# Side-chain swaps in a minibinder against an IBR domain-containing protein

The target was an IBR domain-containing protein from Polyporales.

Target sequence: MIVVNDFMFCKQHGSEYCHLCTCDHRDGNNHVLDLYNTFADNVEESGFSLEERTPLNAYSYGAVPVRRGSEDYKCTTHGTKDCERCFDWVGIVRREVQEAETQERWLERRRRYFERVDRD

Starting binder: SSSSSSDEYLFHVIRILPIFVKKAEKNIALIESLIKYAKKLKKYVKGSENEKEFKEEIDALIRELRKMLKKIKSQ

This is the structural model for those sequences.
Amino acid sequence: MIVVNDFMFCKQHGSEYCHLCTCDHRDGNNHVLDLYNTFADNVEESGFSLEERTPLNAYSYGAVPVRRGSEDYKCTTHGTKDCERCFDWVGIVRREVQEAETQERWLERRRRYFERVDRD
Amino acid sequence: SSSSSSDEYLFHVIRILPIFVKKAEKNIALIESLIKYAKKLKKYVKGSENEKEFKEEIDALIRELRKMLKKIKSQ
């Protein structure tokens, strides 16, 4: 297990959910997500999707060890340990949830329109 | 009793909580929200292999948060 900006991933593949490593860090990372949402002046829990949210991958976002053999990770773009710009996990998950909610709201609005037309 | 394979994620979550407690310093709303979060986390640690240790750490953090509130409200 590795930790990059407070989220947990498998060491070999950098994945939050890895069938090859037989690990699923999404539940633990959801607890971290809840903590961040509480701190961001939003006292309500995040509406993040449980099993259906896209698993994150730290290596895909440019995580590399601070130095050879280090357990601390930096971004390749800025060279910053636990870079909040490159490893904005909370922002990435929040955007996915918002996009899914926007799509559902659009589909529901469309459904209501057709129901009204059919009644008339 | 049924904590699945490991308590590693609970150790990690509990380890980072003090950082947020320190950052909330004078913000009453954040301190109150962190107390609510910590009480919720106590429910998640039920049945874990290290339940007693997790509860002790969480309770210590709640006591610190309440002490911070009392200090702010007394100023």

All structures and binding effects here were computed, not measured, and could be mistaken.

## Y44R

The predicted effect of Y44R on binding was neutral. On binder helix 2, Y44 had rested against target H31. Arginine kept that contact and added a hydrogen bond to H31 and a salt bridge to target D27. The new bonds brought no evident gain, and the starting design remained the current lead.

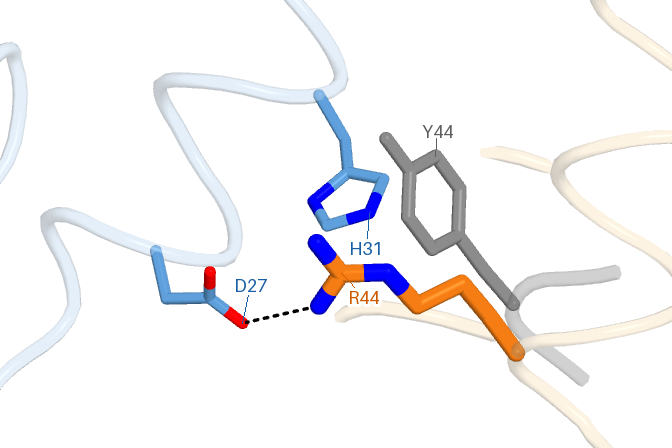
Y44R beside target D27 and H31, with the old side chain in gray, the new one in orange and target residues in blue. Here and below, any dashes link polar atoms that lie close in one sampled model; the text follows the consensus of the predictions, so the two can differ.

## S33G

S33G probably left the binder holding the target just as tightly, according to the prediction. Serine on helix 2 only grazed target T38, as did glycine, so there was apparently little to lose. The swap was not kept.

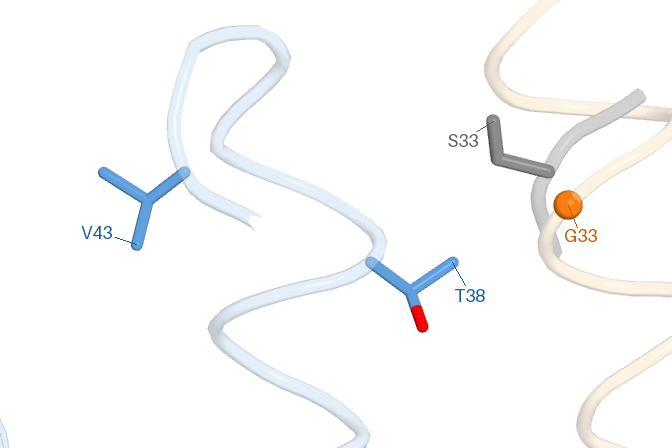
S33G with target T38 and V43.

## S6K+H12N+E25G

Mutant S6K+H12N+E25G had lower predicted affinity than the current lead and was dropped. It could not be placed reliably on the target. Binder S6 and E25 had made no lasting contact, whereas H12 on helix 1 had nestled against target V3, D6 and M8 and hydrogen-bonded to the D6 backbone. That made H12N the likeliest cause, although this mutant did not isolate it.

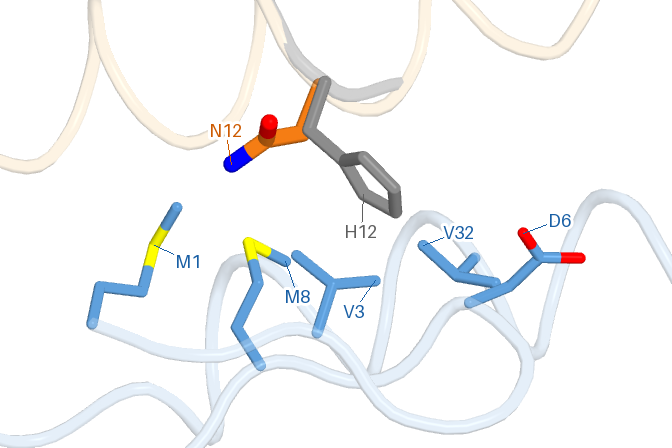
H12N laid onto the earlier design's pose, with target M1, V3, D6, M8 and V32.

## I19R+K22P

What I19R+K22P did to predicted binding was improve it. Neither helix 1 position had engaged the target steadily. Now R19 formed a salt bridge with target D6, while P22 still had no steady partner, and binder A24 settled against target F39. Pairing a positive side chain with the aspartate was a plausible source of the gain, but proline may also have adjusted the end of the helix. This mutant became the current lead.

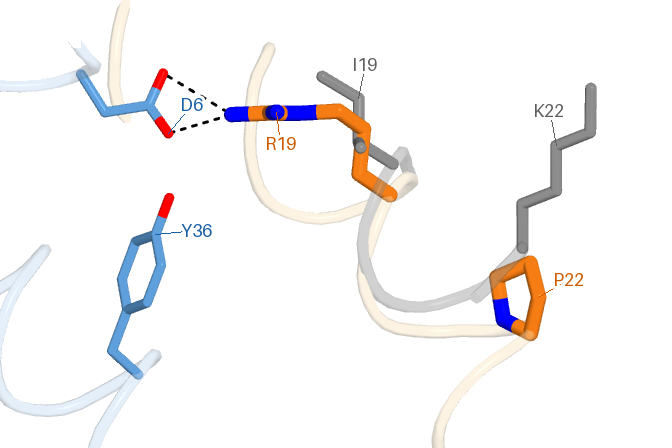
I19R+K22P with target D6 and Y36.

## E8N+L30M

The computed effect of E8N+L30M on binding was detrimental. Binder E8 had lain against target M1, which the shorter asparagine hardly reached. On helix 2, M30 met target F39 as leucine had, but binder A24 lost its contact with F39 and binder Y37 lost its contact with target D34. Either swap could have loosened the fit, and neither was kept.

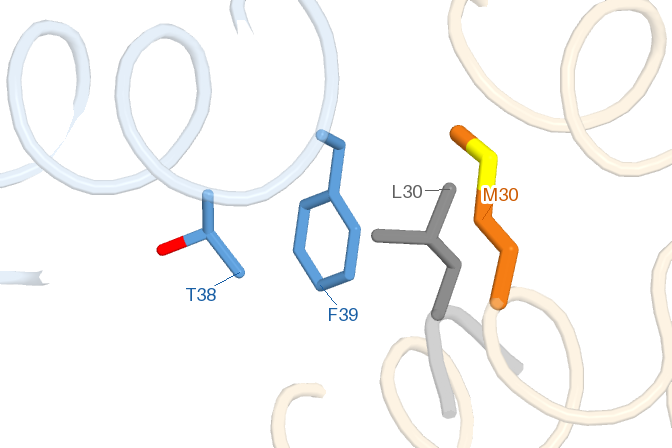
L30M with target T38 and F39.

## E8D+A24F

E8D+A24F was predicted to leave the binder holding the target far less tightly. No dependable bound arrangement emerged, and the pair was discarded. Aspartate shortened the side chain that had reached target M1, while phenylalanine put a large ring where a methyl group had met target F39. Crowding there was a reasonable but untested explanation.

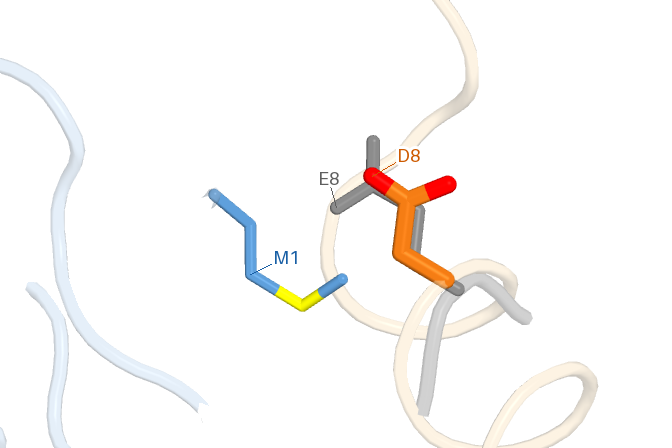
E8D with target M1.

## Y9F+L17M+Y44F

Mutant Y9F+L17M+Y44F showed lower computed affinity than the current lead and was set aside. F9 preserved the contacts with target M8, G28 and H31 but, lacking a hydroxyl, lost the hydrogen bond to H31. M17 only brushed target L35, where leucine had fitted closely, and F44 still leaned on target H31. The lost bond and the looser hydrophobic contact were both possible causes.

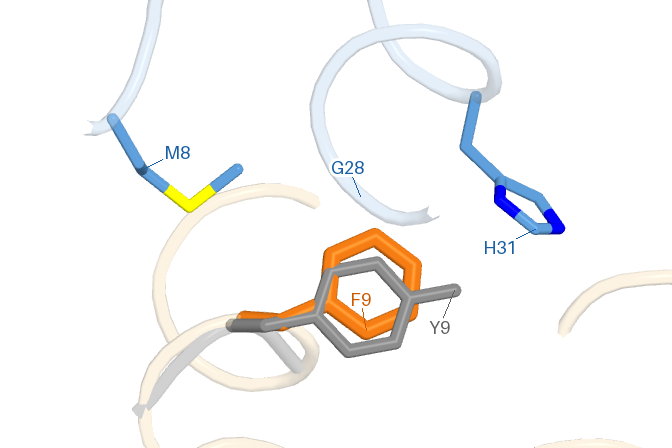
Y9F with target M8, G28 and H31.

## H12Y

What H12Y did to predicted binding was reduce it sharply. The mutant had no reliable position on the target and was dropped. Histidine had fitted against target V3, D6 and M8 while bonding to the D6 backbone. Tyrosine is also aromatic, but it is longer and holds its polar group farther out, so it probably could not reproduce that geometry.

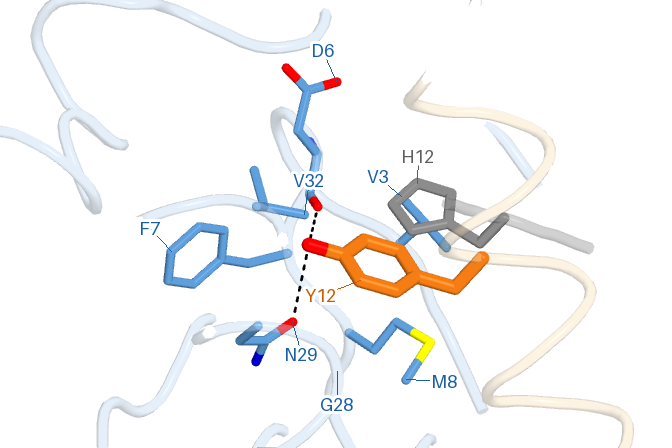
H12Y with target V3, D6, F7, M8, G28, N29 and V32.

## A24P+Y37K

The modelled effect of A24P+Y37K on binding was strongly detrimental, and no trustworthy complex emerged. On helix 2, Y37 had lain across target D34 and L35 and hydrogen-bonded to the backbone of target H31. A flexible, charged lysine was unlikely to replace that ring. Proline may also have distorted helix 1 where A24 had met target F39. Neither swap was carried forward.

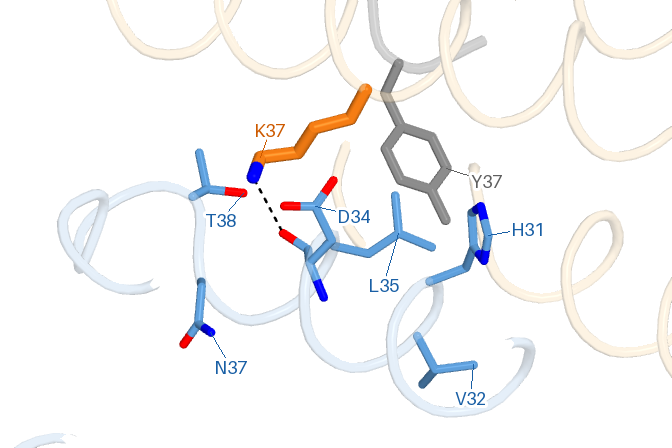
Y37K with target H31, V32, D34, L35, N37 and T38.

## F20Q+A24R+L34D

By prediction, F20Q+A24R+L34D left the binder attached far more weakly. Its placement became uncertain, and it was rejected. Binder F20, A24 and L34 had all touched target F39, with F20 also covering target L35 and Y36. Polar and charged groups are costly to bury against such an oily surface, which probably explained the loss, though no single swap could be blamed.

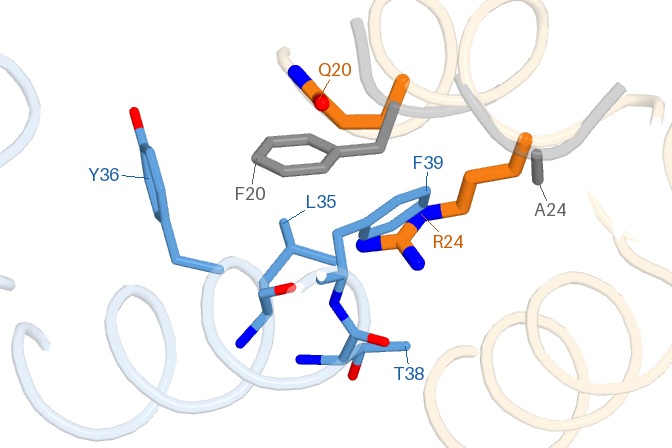
F20Q+A24R laid onto the earlier design's pose, with target L35, Y36, T38 and F39.

## F20M

Mutant F20M had a predicted affinity similar to that of the current lead. Methionine reached target L35, Y36 and F39 just as phenylalanine had, although binder Y9 no longer rested on target H31. Position 20 thus seemed to accept a sizeable hydrophobic side chain with or without a ring. F20 stayed.

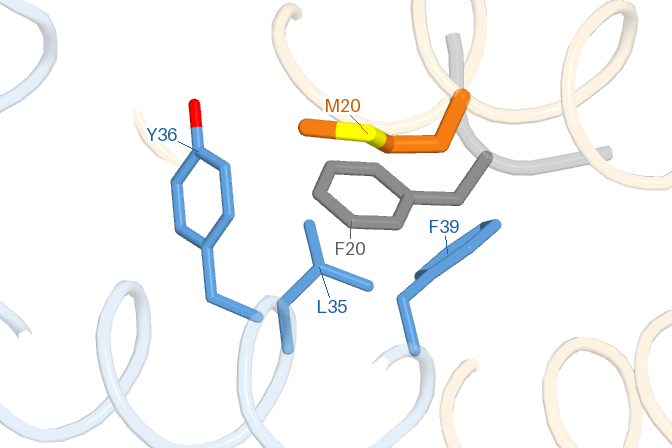
F20M with target L35, Y36 and F39.

## Y9M

What Y9M did to computed binding was strengthen it. Methionine on helix 1 retained the contacts with target M8 and G28 but gave up both the packing and the hydrogen bond with target H31. Meanwhile, binder V13 closed onto target G28, and binder Y44 came against target D27 and hydrogen-bonded to it.

The slimmer, more flexible side chain may have let its neighbors settle closer. The result also suggested that the hydrogen bond lost earlier with Y9F was not essential. This mutant became the current lead.

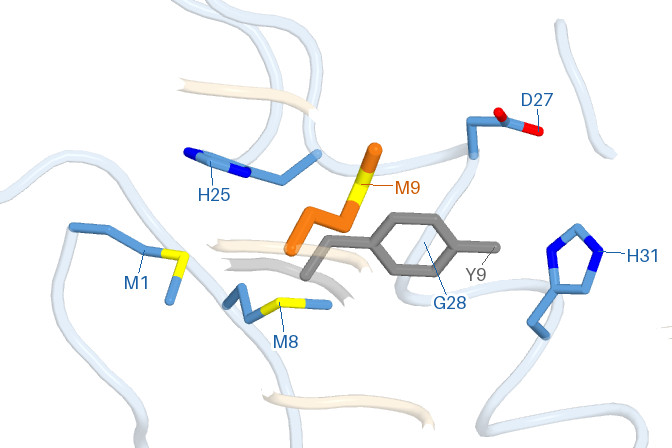
Y9M with target M1, M8, H25, D27, G28 and H31.

## H12N

On its own, H12N had a strongly detrimental effect on predicted binding. Asparagine touched target M1 and M8 but lost histidine's contacts with target V3 and D6, including the backbone hydrogen bond. The binder also shifted: its E8 left target M1, its M9 left target M8, its I16 moved from target D6 to V3 and M8, and its V13 reached target H31.

The new contacts evidently did not compensate. Together with H12Y, this suggested that histidine held helix 1 in register, and H12 was retained.

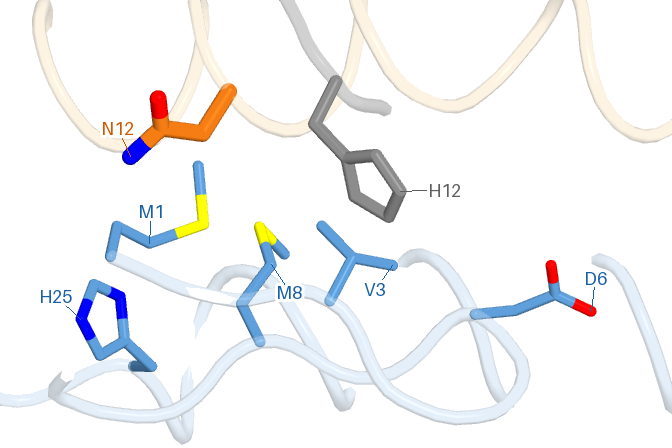
H12N with target M1, V3, D6, M8 and H25.

## I16V+E56R+I72A

I16V+E56R+I72A probably left the binder holding the target more tightly, as modelled. The smaller valine on helix 1 kept contact with target L35 but no longer reached target D6 or V32. Positions 56 and 72 on helix 3 had no steady target contact before or after. Binder Y44 gained a hydrogen bond to the backbone of target G28, while binder A24 and L34 parted from target F39.

These mixed changes did not clearly explain the gain. All three swaps passed together into the current lead.

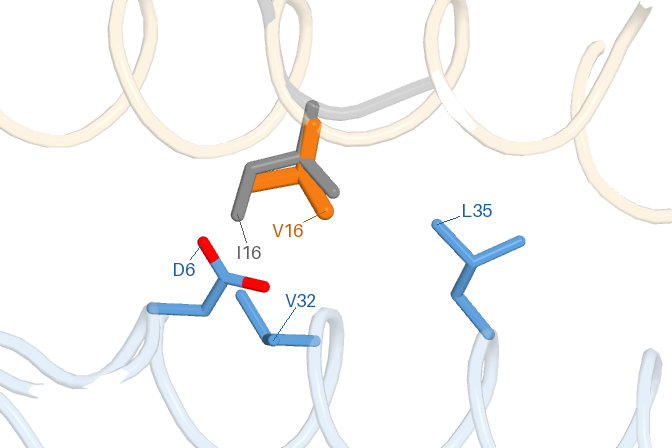
I16V with target D6, V32 and L35.

## E8Y+Y37R+Y44K

Mutant E8Y+Y37R+Y44K had far lower predicted affinity than the current lead and could not be positioned with confidence. Binder E8 had touched target M1, Y37 had covered target H31, D34 and L35, and Y44 had engaged target D27, G28 and H31. Removing both tyrosines probably undermined the hold of helix 2, though E8Y could also have contributed. The mutant was dropped.

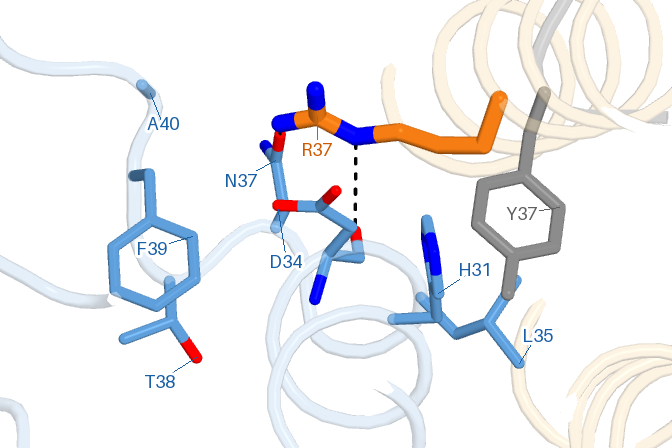
Y37R, from E8Y+Y37R+Y44K, with target H31, D34, L35, N37, T38, F39 and A40.

## Y37R

What Y37R alone did to predicted binding was weaken it greatly. Arginine still lay against target D34 and L35 and even formed a salt bridge with D34, while binder A24 and L34 regained target F39. However, tyrosine's contact with target H31 and its hydrogen bond to that backbone were gone. The ring and hydroxyl apparently mattered more than an added charge pair, so Y37 stayed.

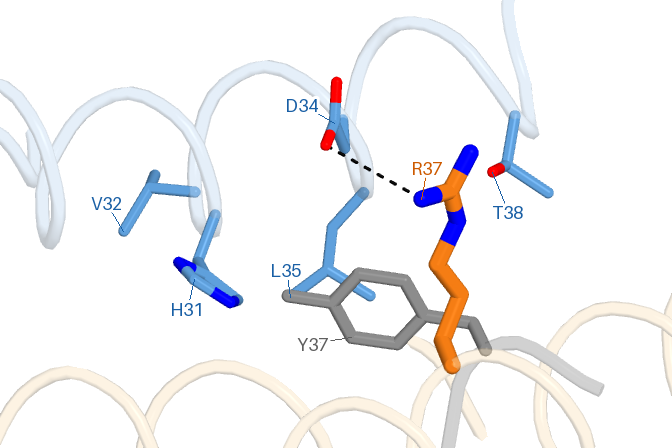
Y37R with target H31, V32, D34, L35 and T38.

## Y9M+I16V+I19R+K22P+E56R+I72A

The best design overall carried these six swaps and was predicted to bind far better than the starting binder, with a confidently modelled interface.

Final binder: SSSSSSDEMLFHVIRVLPRFVPKAEKNIALIESLIKYAKKLKKYVKGSENEKEFKREIDALIRELRKMLKKAKSQ

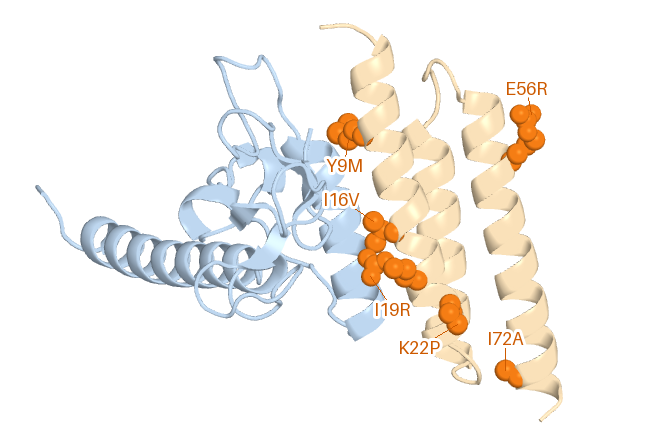
The whole final complex, with the target in pale blue, the binder in pale orange and side chains that differ from the start as orange spheres.

## What the predictions favored

Above all, the predictions favored histidine at binder position 12 and tyrosine at 37. Each combined close packing with a hydrogen bond to the target backbone, at D6 and H31 respectively, and every single swap tried at either position caused a large predicted loss.

The target's hydrophobic L35, Y36 and F39 were covered mainly by binder V16, L17, F20 and L30, with methionine an equal option at 20. At binder position 9, facing target M8 and G28, methionine was preferred to tyrosine. Binder R19 and K40 supplied positive partners for target D6 and D34, though neither was tested alone. Binder Y44 engaged target D27, G28 and H31, and arginine was tolerated there in the starting design.

The predictions argued against replacing binder H12 or Y37, even to gain a salt bridge. Less certainly, because those swaps came in combinations, they also argued against a bulky residue or proline at binder position 24, and against turning the hydrophobic side chains around target F39 into polar ones.